# Binding the Aromatic Face of a Thorarchaeota Protein

A tryptophan marks the center of this site, with a tyrosine, a phenylalanine and further tryptophans around it. The target is a pyridoxamine 5'-phosphate oxidase N-terminal domain-containing protein from Candidatus Thorarchaeota. The binder, a 70-residue minibinder, meets it through helix 1, helix 3 and its C-terminal residue. Every structure and effect described here comes from computer prediction, not measurement.

Target sequence: MLYCYAMKEYPKQISLQEVWVHFEGFPLAHLATVEGNQPRVRPMSLISIENRLWLATKTEWDKVGQIIANNKVEFTVAPLSKNGTGSIRATAIAVVIKDRETKQRLSLAIPWFNQYWIDSDDPNFTLIKLEPTRMLYDHPSDRRKYTVILT

Starting binder, the first lead: MSSSSESSDALRSMLRSHLESIIRELEALRDDDGGSDGARRIIEAAESTLDRLPNMSDEEVKEILERFFF

This is the structural model for those sequences.
Amino acid sequence: MLYCYAMKEYPKQISLQEVWVHFEGFPLAHLATVEGNQPRVRPMSLISIENRLWLATKTEWDKVGQIIANNKVEFTVAPLSKNGTGSIRATAIAVVIKDRETKQRLSLAIPWFNQYWIDSDDPNFTLIKLEPTRMLYDHPSDRRKYTVILT
Amino acid sequence: MSSSSESSDALRSMLRSHLESIIRELEALRDDDGGSDGARRIIEAAESTLDRLPNMSDEEVKEILERFFF
Repeated sequence: MLYCYAMKEYPKQISLQEVWVHFEGFPLAHLATVEGNQPRVRPMSLISIENRLWLATKTEWDKVGQIIANNKVEFTVAPLSKNGTGSIRATAIAVVIKDRETKQRLSLAIPWFNQYWIDSDDPNFTLIKLEPTRMLYDHPSDRRKYTVILT
Repeated sequence: MSSSSESSDALRSMLRSHLESIIRELEALRDDDGGSDGARRIIEAAESTLDRLPNMSDEEVKEILERFFF
């Protein structure tokens, strides 16, 4: 295997399991989408359930149409620590979930779901799965950069 | 399956966490850059909202989250 040259220039590695705590508790994320050739960005409440990342949003809002037209997204989360602020930056594919069973299961797992939607069949409920393909982690305490192992 | 009170508590907790995250991110920028009036104003608005949060109605919490974070 000829990875030794690449290893000298790669950032440190960390497991997704070690980073996962930062996705719990519906943390603030900033989501970047594309509309044509125009980047768009907004804050979102990130959902971590079943070891997967999700967003719940209103079907009529512009970000849904943007994701349907171009499913390539990026998002960031800022890990909290006593010693400072880090960052997680993830390149991802956003998948609008059509499967009724999945939408129902997620709707029952989100404790605030019924504040916004009657049930998982509500036409204004859109569930999006975020599938990271690359993730970088600036550790909030040691101030080092890691590549997150997604497998 | 959450009760109405538990669901509302979850939203209030979520809004608190978002406001705290905003403040921490902007404080980190101020430390690096020497600060700006724009960042200071946003921090002050977030702190003011945090001060109101314990007495804010559940409906207002829901509306803020919907408007800015969904």

## The aromatic patch

Round 1 changes binder Met14 to Ile, Ser21 to Glu and Glu66 to Met. The predicted verdict is a gain, and all three carry forward. On helix 3, Met66 gives up a salt bridge to target Lys58, keeps target Trp61 and Tyr116, and adds Trp117. On helix 1, Ile14 retains only target Phe26, while Glu21 still touches target Leu28. Nonpolar methionine plausibly suits its aromatic neighbors, though no replacement can take sole credit.

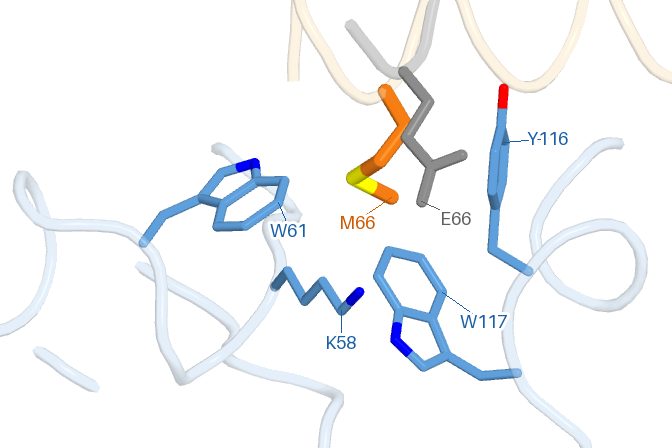
Binder Glu66 to Met beside target Lys58, Trp61, Tyr116 and Trp117, with the old side chain gray, the new orange and target residues blue. Only one of the repeated predictions is pictured each time, with dashes for its possible hydrogen bonds; only those that persist from model to model count as bonds in the text.

Round 2 changes Glu25 to Ala and Phe70 to Leu. The pair sharply reduces predicted affinity and is dropped. Ala25 loses target Ala78. At the C-terminus, Leu70 keeps its backbone hydrogen bonds and touches target Trp112 and Tyr116, but loses target Ser45. Leucine may fill this space less well than a flat ring.

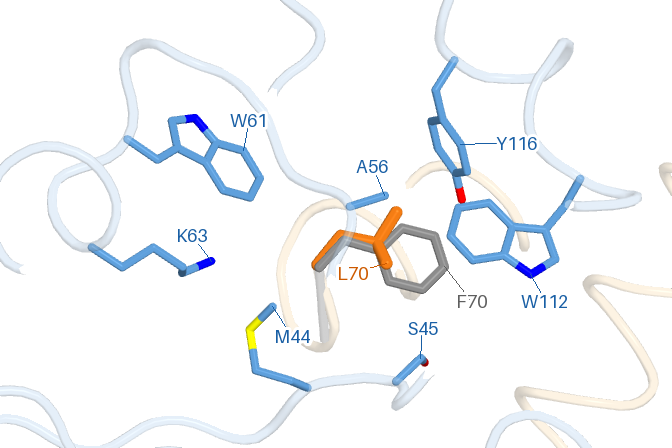
Binder Phe70 to Leu among target Ser45, Trp112 and Tyr116.

## The binder's N-terminal end

Round 3 changes Ser2 to Val and Ser7 to Ala. This variant may well bind more tightly than the current lead, according to the prediction, and replaces it. Val2 reaches target Pro111, where serine made no lasting contact, and Ala7 still rests against target Gln115. Added nonpolar contact and alanine's preference for helices could each contribute.

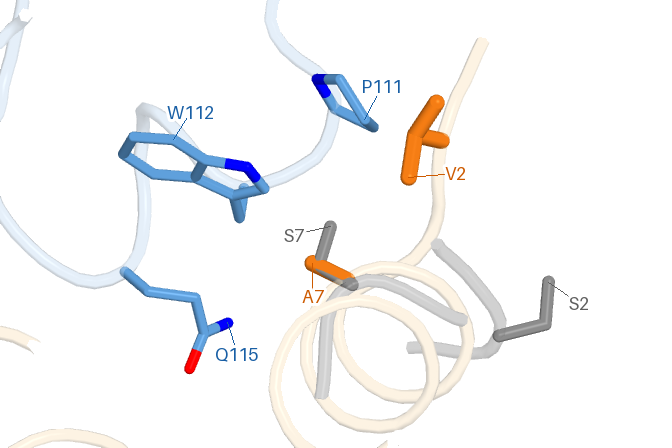
Binder Ser2 to Val and Ser7 to Ala near target Pro111 and Gln115.

Round 4 changes Ser4 to Pro and Ser5 to Ala. Predicted affinity is about the same, so the lead stays. Position 4 only grazes target Gln115 and position 5 stays clear of the target, both before and after.

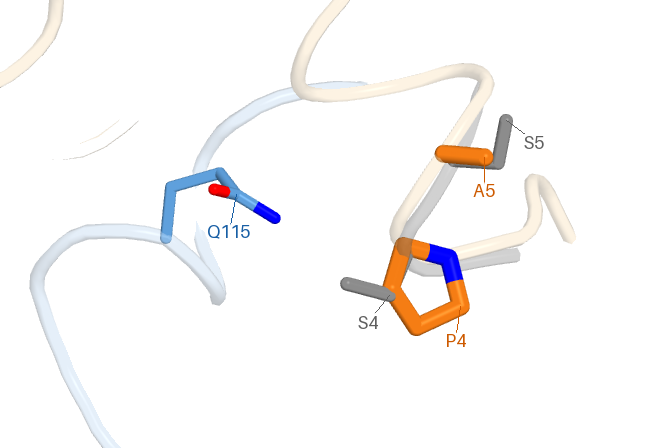
Binder Ser4 to Pro and Ser5 to Ala near target Gln115.

## Along helices 1 and 3

Round 5 changes Arg24 to Ser and Leu65 to Pro. The prediction is a major setback, and both are discarded. In the lead, Arg24 lies against target Leu80 and hydrogen-bonds to target Thr85 and the Ala78 backbone, while Leu65 brushes target Tyr116. The variant cannot be placed reliably. Serine lacks arginine's reach, and proline may disrupt helix 3.

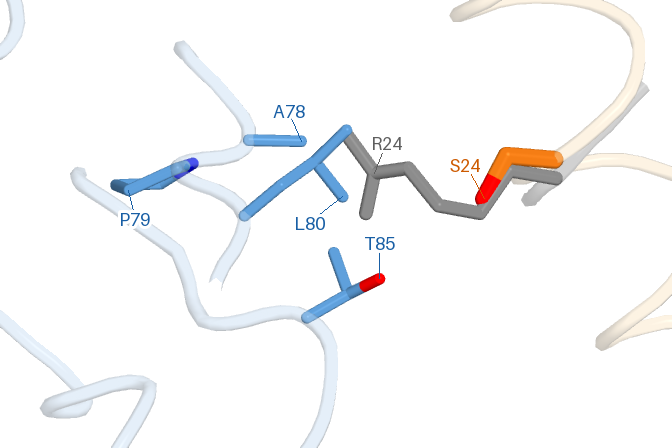
Binder Arg24 to Ser beside target Ala78, Leu80 and Thr85.

Round 6 changes Ser8 to His and Glu25 to Leu. The model indicates a probable impairment, so neither is kept. His8 skims target Gln115 as serine did, and Leu25 loses faint contact with target His30 and Ala78. Binder Met66 also loses its backbone hydrogen bond to target Trp61. These small shifts offer no clear cause.

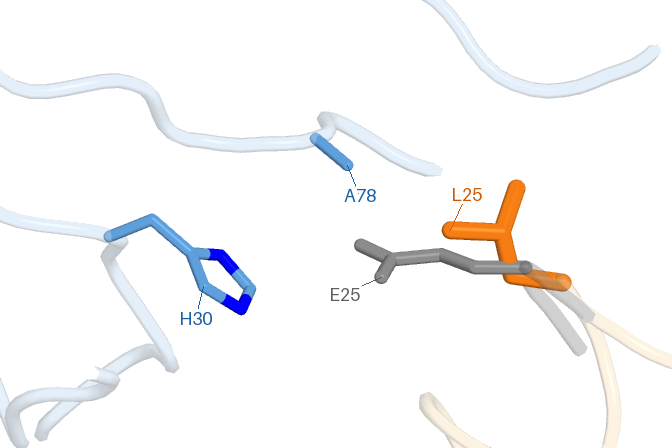
Binder Glu25 to Leu near target His30 and Ala78.

Round 7 changes Ala7 to Glu and His18 to Leu. The computed verdict is a loss, and the lead stands. Glu7 adds contact with target Pro111, Trp112 and Asn114 and hydrogen-bonds to Gln115, while binder Val2 leaves Pro111. Leu18 loses target Pro27 and cannot make histidine's hydrogen bond to target Ser45. That bond may matter more than the new contacts.

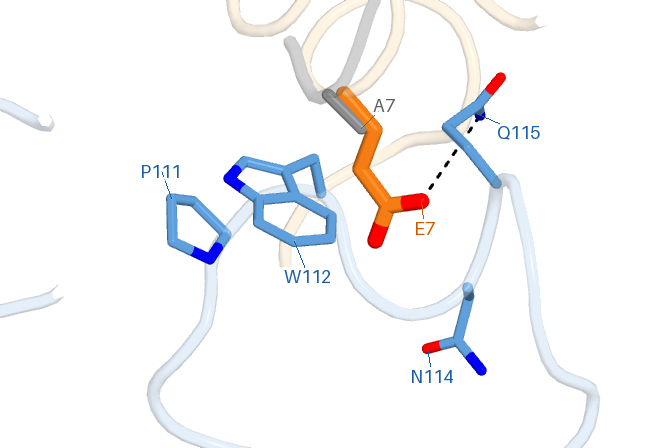
Binder Ala7 to Glu against target Pro111, Trp112, Asn114 and Gln115.

Round 8 changes Ile14 to Gln and Glu21 to Leu. Together they greatly reduce predicted affinity and are set aside. In the lead, Ile14 meets target Phe26 and Trp112, and Glu21 meets target Leu28. No dependable binding arrangement emerges for the variant. A polar amide may be poorly suited to those rings.

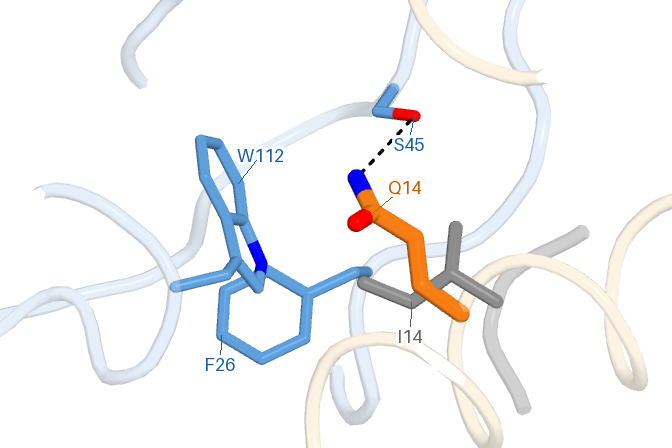
Binder Ile14 to Gln beside target Phe26, Ser45 and Trp112.

Round 9 changes Leu11 to Lys and Phe69 to Met. This variant is expected to bind far less tightly than the current lead and is dropped. Leu11 normally nestles against target Trp112, Gln115 and Tyr116, and Phe69 against target Leu28 and Pro43. The new placement is uncertain, but burying a charge and removing a ring could both be costly.

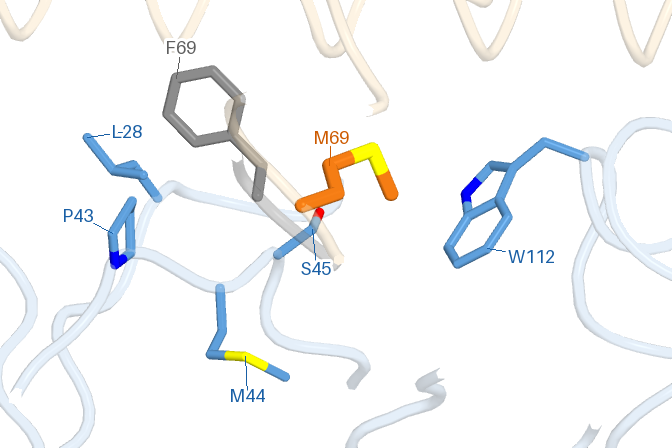
Binder Phe69 to Met near target Leu28, Pro43 and Ser45.

## The target's Pro111 and Gln115 edge

Round 10 changes Ala10 to Ile and Phe68 to Asp. Predicted affinity improves, and this becomes the current lead. Ile10 reaches target Pro111, which alanine did not steadily touch, while position 68 remains at the fringe of target Pro43. The larger nonpolar side chain at 10 is a plausible explanation, though it is not tested alone.

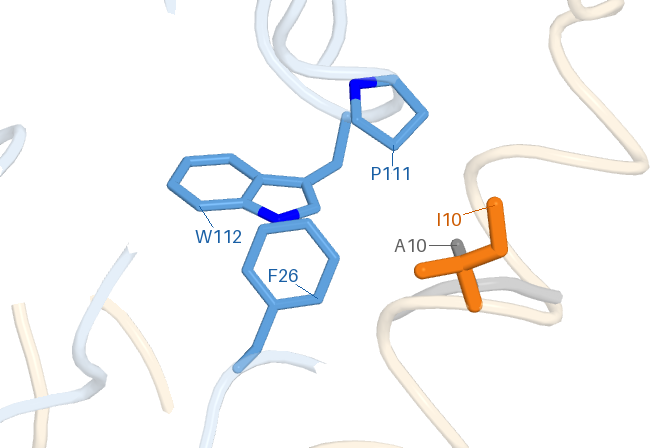
Binder Ala10 to Ile near target Phe26, Pro111 and Trp112.

Round 11 changes Ser4 to Pro and Ser8 to Gln. The prediction is a neutral change, and neither is adopted. Pro4 gives up the hydrogen bonds that Ser4 makes to target Gln115 in this lead. Gln8 keeps its position's hydrogen bond to that residue and also leans against it, perhaps compensating.

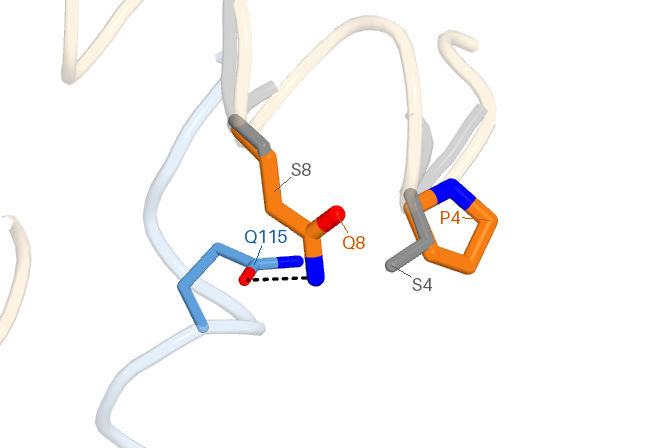
Binder Ser4 to Pro and Ser8 to Gln around target Gln115.

Round 12 changes Ala7 to Tyr and Phe70 to Tyr. The model points to a probable, severe impairment, so the lead stays. Tyr7 adds contact with target Pro111, but binder Ser4 and Ser8 lose their hydrogen bonds to target Gln115. Tyr70 retains phenylalanine's contacts. Bulk at 7 or a poorly accommodated hydroxyl at 70 could be responsible.

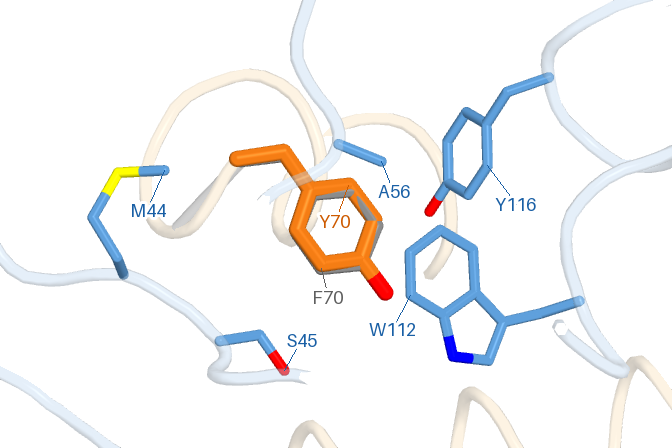
Binder Phe70 to Tyr among target Ser45, Trp112 and Tyr116.

## The surface around target Phe26 and Trp112

Round 13 changes Ile14 to Ala and Arg24 to Phe. The predicted verdict is a loss, and both are discarded. Ala14 no longer reaches target Phe26, although binder Ile10 now does, and binder Ala7 meets target Trp112. Phe24 touches target Leu80 as arginine did. Alanine may leave the aromatic surface underfilled.

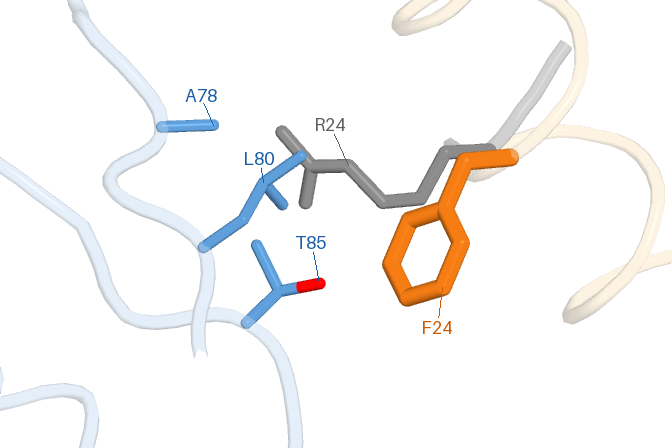
Binder Arg24 to Phe beside target Ala78, Leu80 and Thr85.

Round 14 changes Ile14 to Phe and Phe70 to Gln. The pair steeply lowers predicted affinity and is not kept. Phe14 adds target Trp112 to its Phe26 contact, but Gln70 loses target Ser45 and Tyr116, and binder His18 no longer rests against Ser45. Glutamine's amide is probably a poor substitute for a ring here.

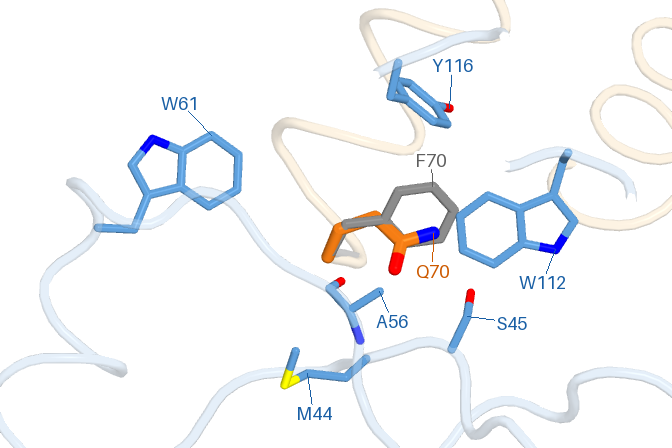
Binder Phe70 to Gln among target Ser45, Trp112 and Tyr116.

Round 15 changes Phe69 to Met and Phe70 to Asn. This variant is predicted to bind much less tightly than the current lead, which stays. Met69 loses target Leu28 and the backbone hydrogen bond to target Ser45, bonding instead to target Lys63. Asn70 leaves target Trp112 and Tyr116 for Trp61 and Asp62. The shift suggests that the rings help seat the C-terminus.

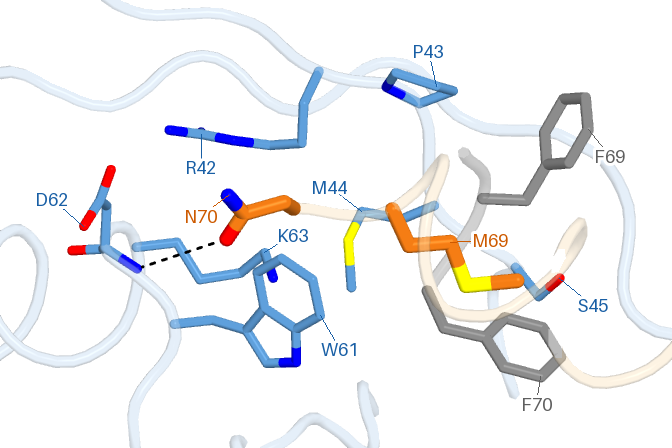
Binder Phe69 to Met and Phe70 to Asn near target Pro43, Trp61, Asp62 and Lys63, with the old binder laid onto the new pose.

Round 16 changes Ser8 to Asn and Leu11 to Trp. Predicted affinity falls far below the lead's, and both are dropped. Ser8 had hydrogen-bonded to target Gln115, and Leu11 had sat against target Trp112, Gln115 and Tyr116. The model finds no convincing fit for the variant, perhaps because tryptophan is too large for leucine's space.

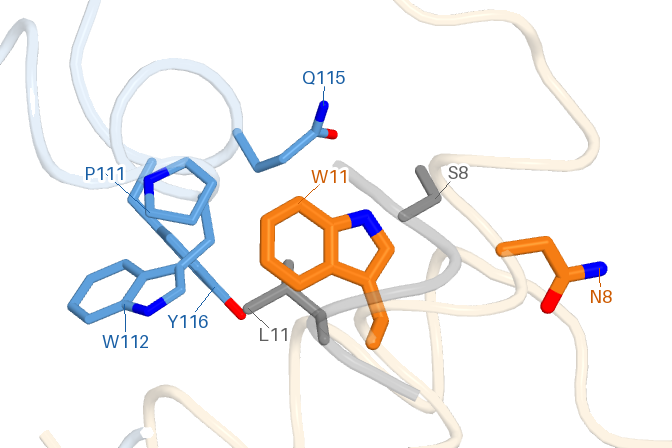
Binder Ser8 to Asn and Leu11 to Trp near target Trp112, Gln115 and Tyr116.

## What the target wants

The best design is the round 10 lead, carrying Val2, Ala7, Ile10, Ile14, Glu21, Met66 and Asp68. Its predicted interface is confident and far better than the starting one.

Final binder: MVSSSEASDILRSILRSHLEEIIRELEALRDDDGGSDGARRIIEAAESTLDRLPNMSDEEVKEILMRDFF

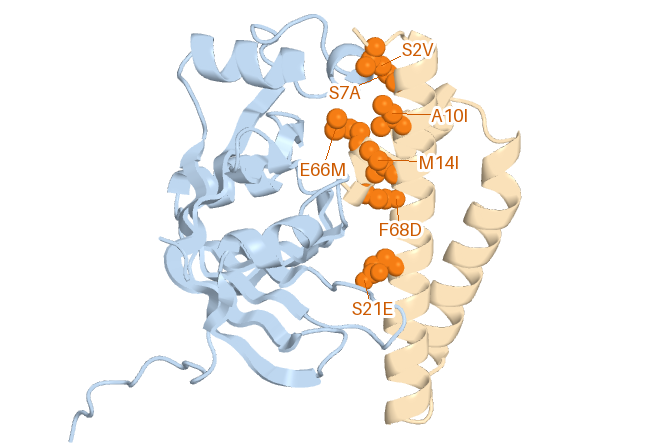
The final complex, target pale blue and binder pale orange, with side chains that differ from the start as orange spheres.

Because every round combines replacements, preferences at single positions remain inferences. The predictions favor a nonpolar core: binder Leu11 and Phe70 against target Trp112 and Tyr116, Phe69 against target Leu28 and Pro43, and Met66 among target Trp61, Tyr116 and Trp117. Medium-sized nonpolar side chains suit binder positions 10 and 14, facing target Pro111 and Phe26.

Around that core, the predictions favor a small residue at binder position 7, His18 for its hydrogen bond to target Ser45, and keeping Arg24 and Glu25. Binder positions 4 and 5 appear tolerant. The predictions argue against replacing either terminal phenylalanine, placing charge or great bulk at 11, using a tiny or polar side chain at 14, and putting proline inside helix 3.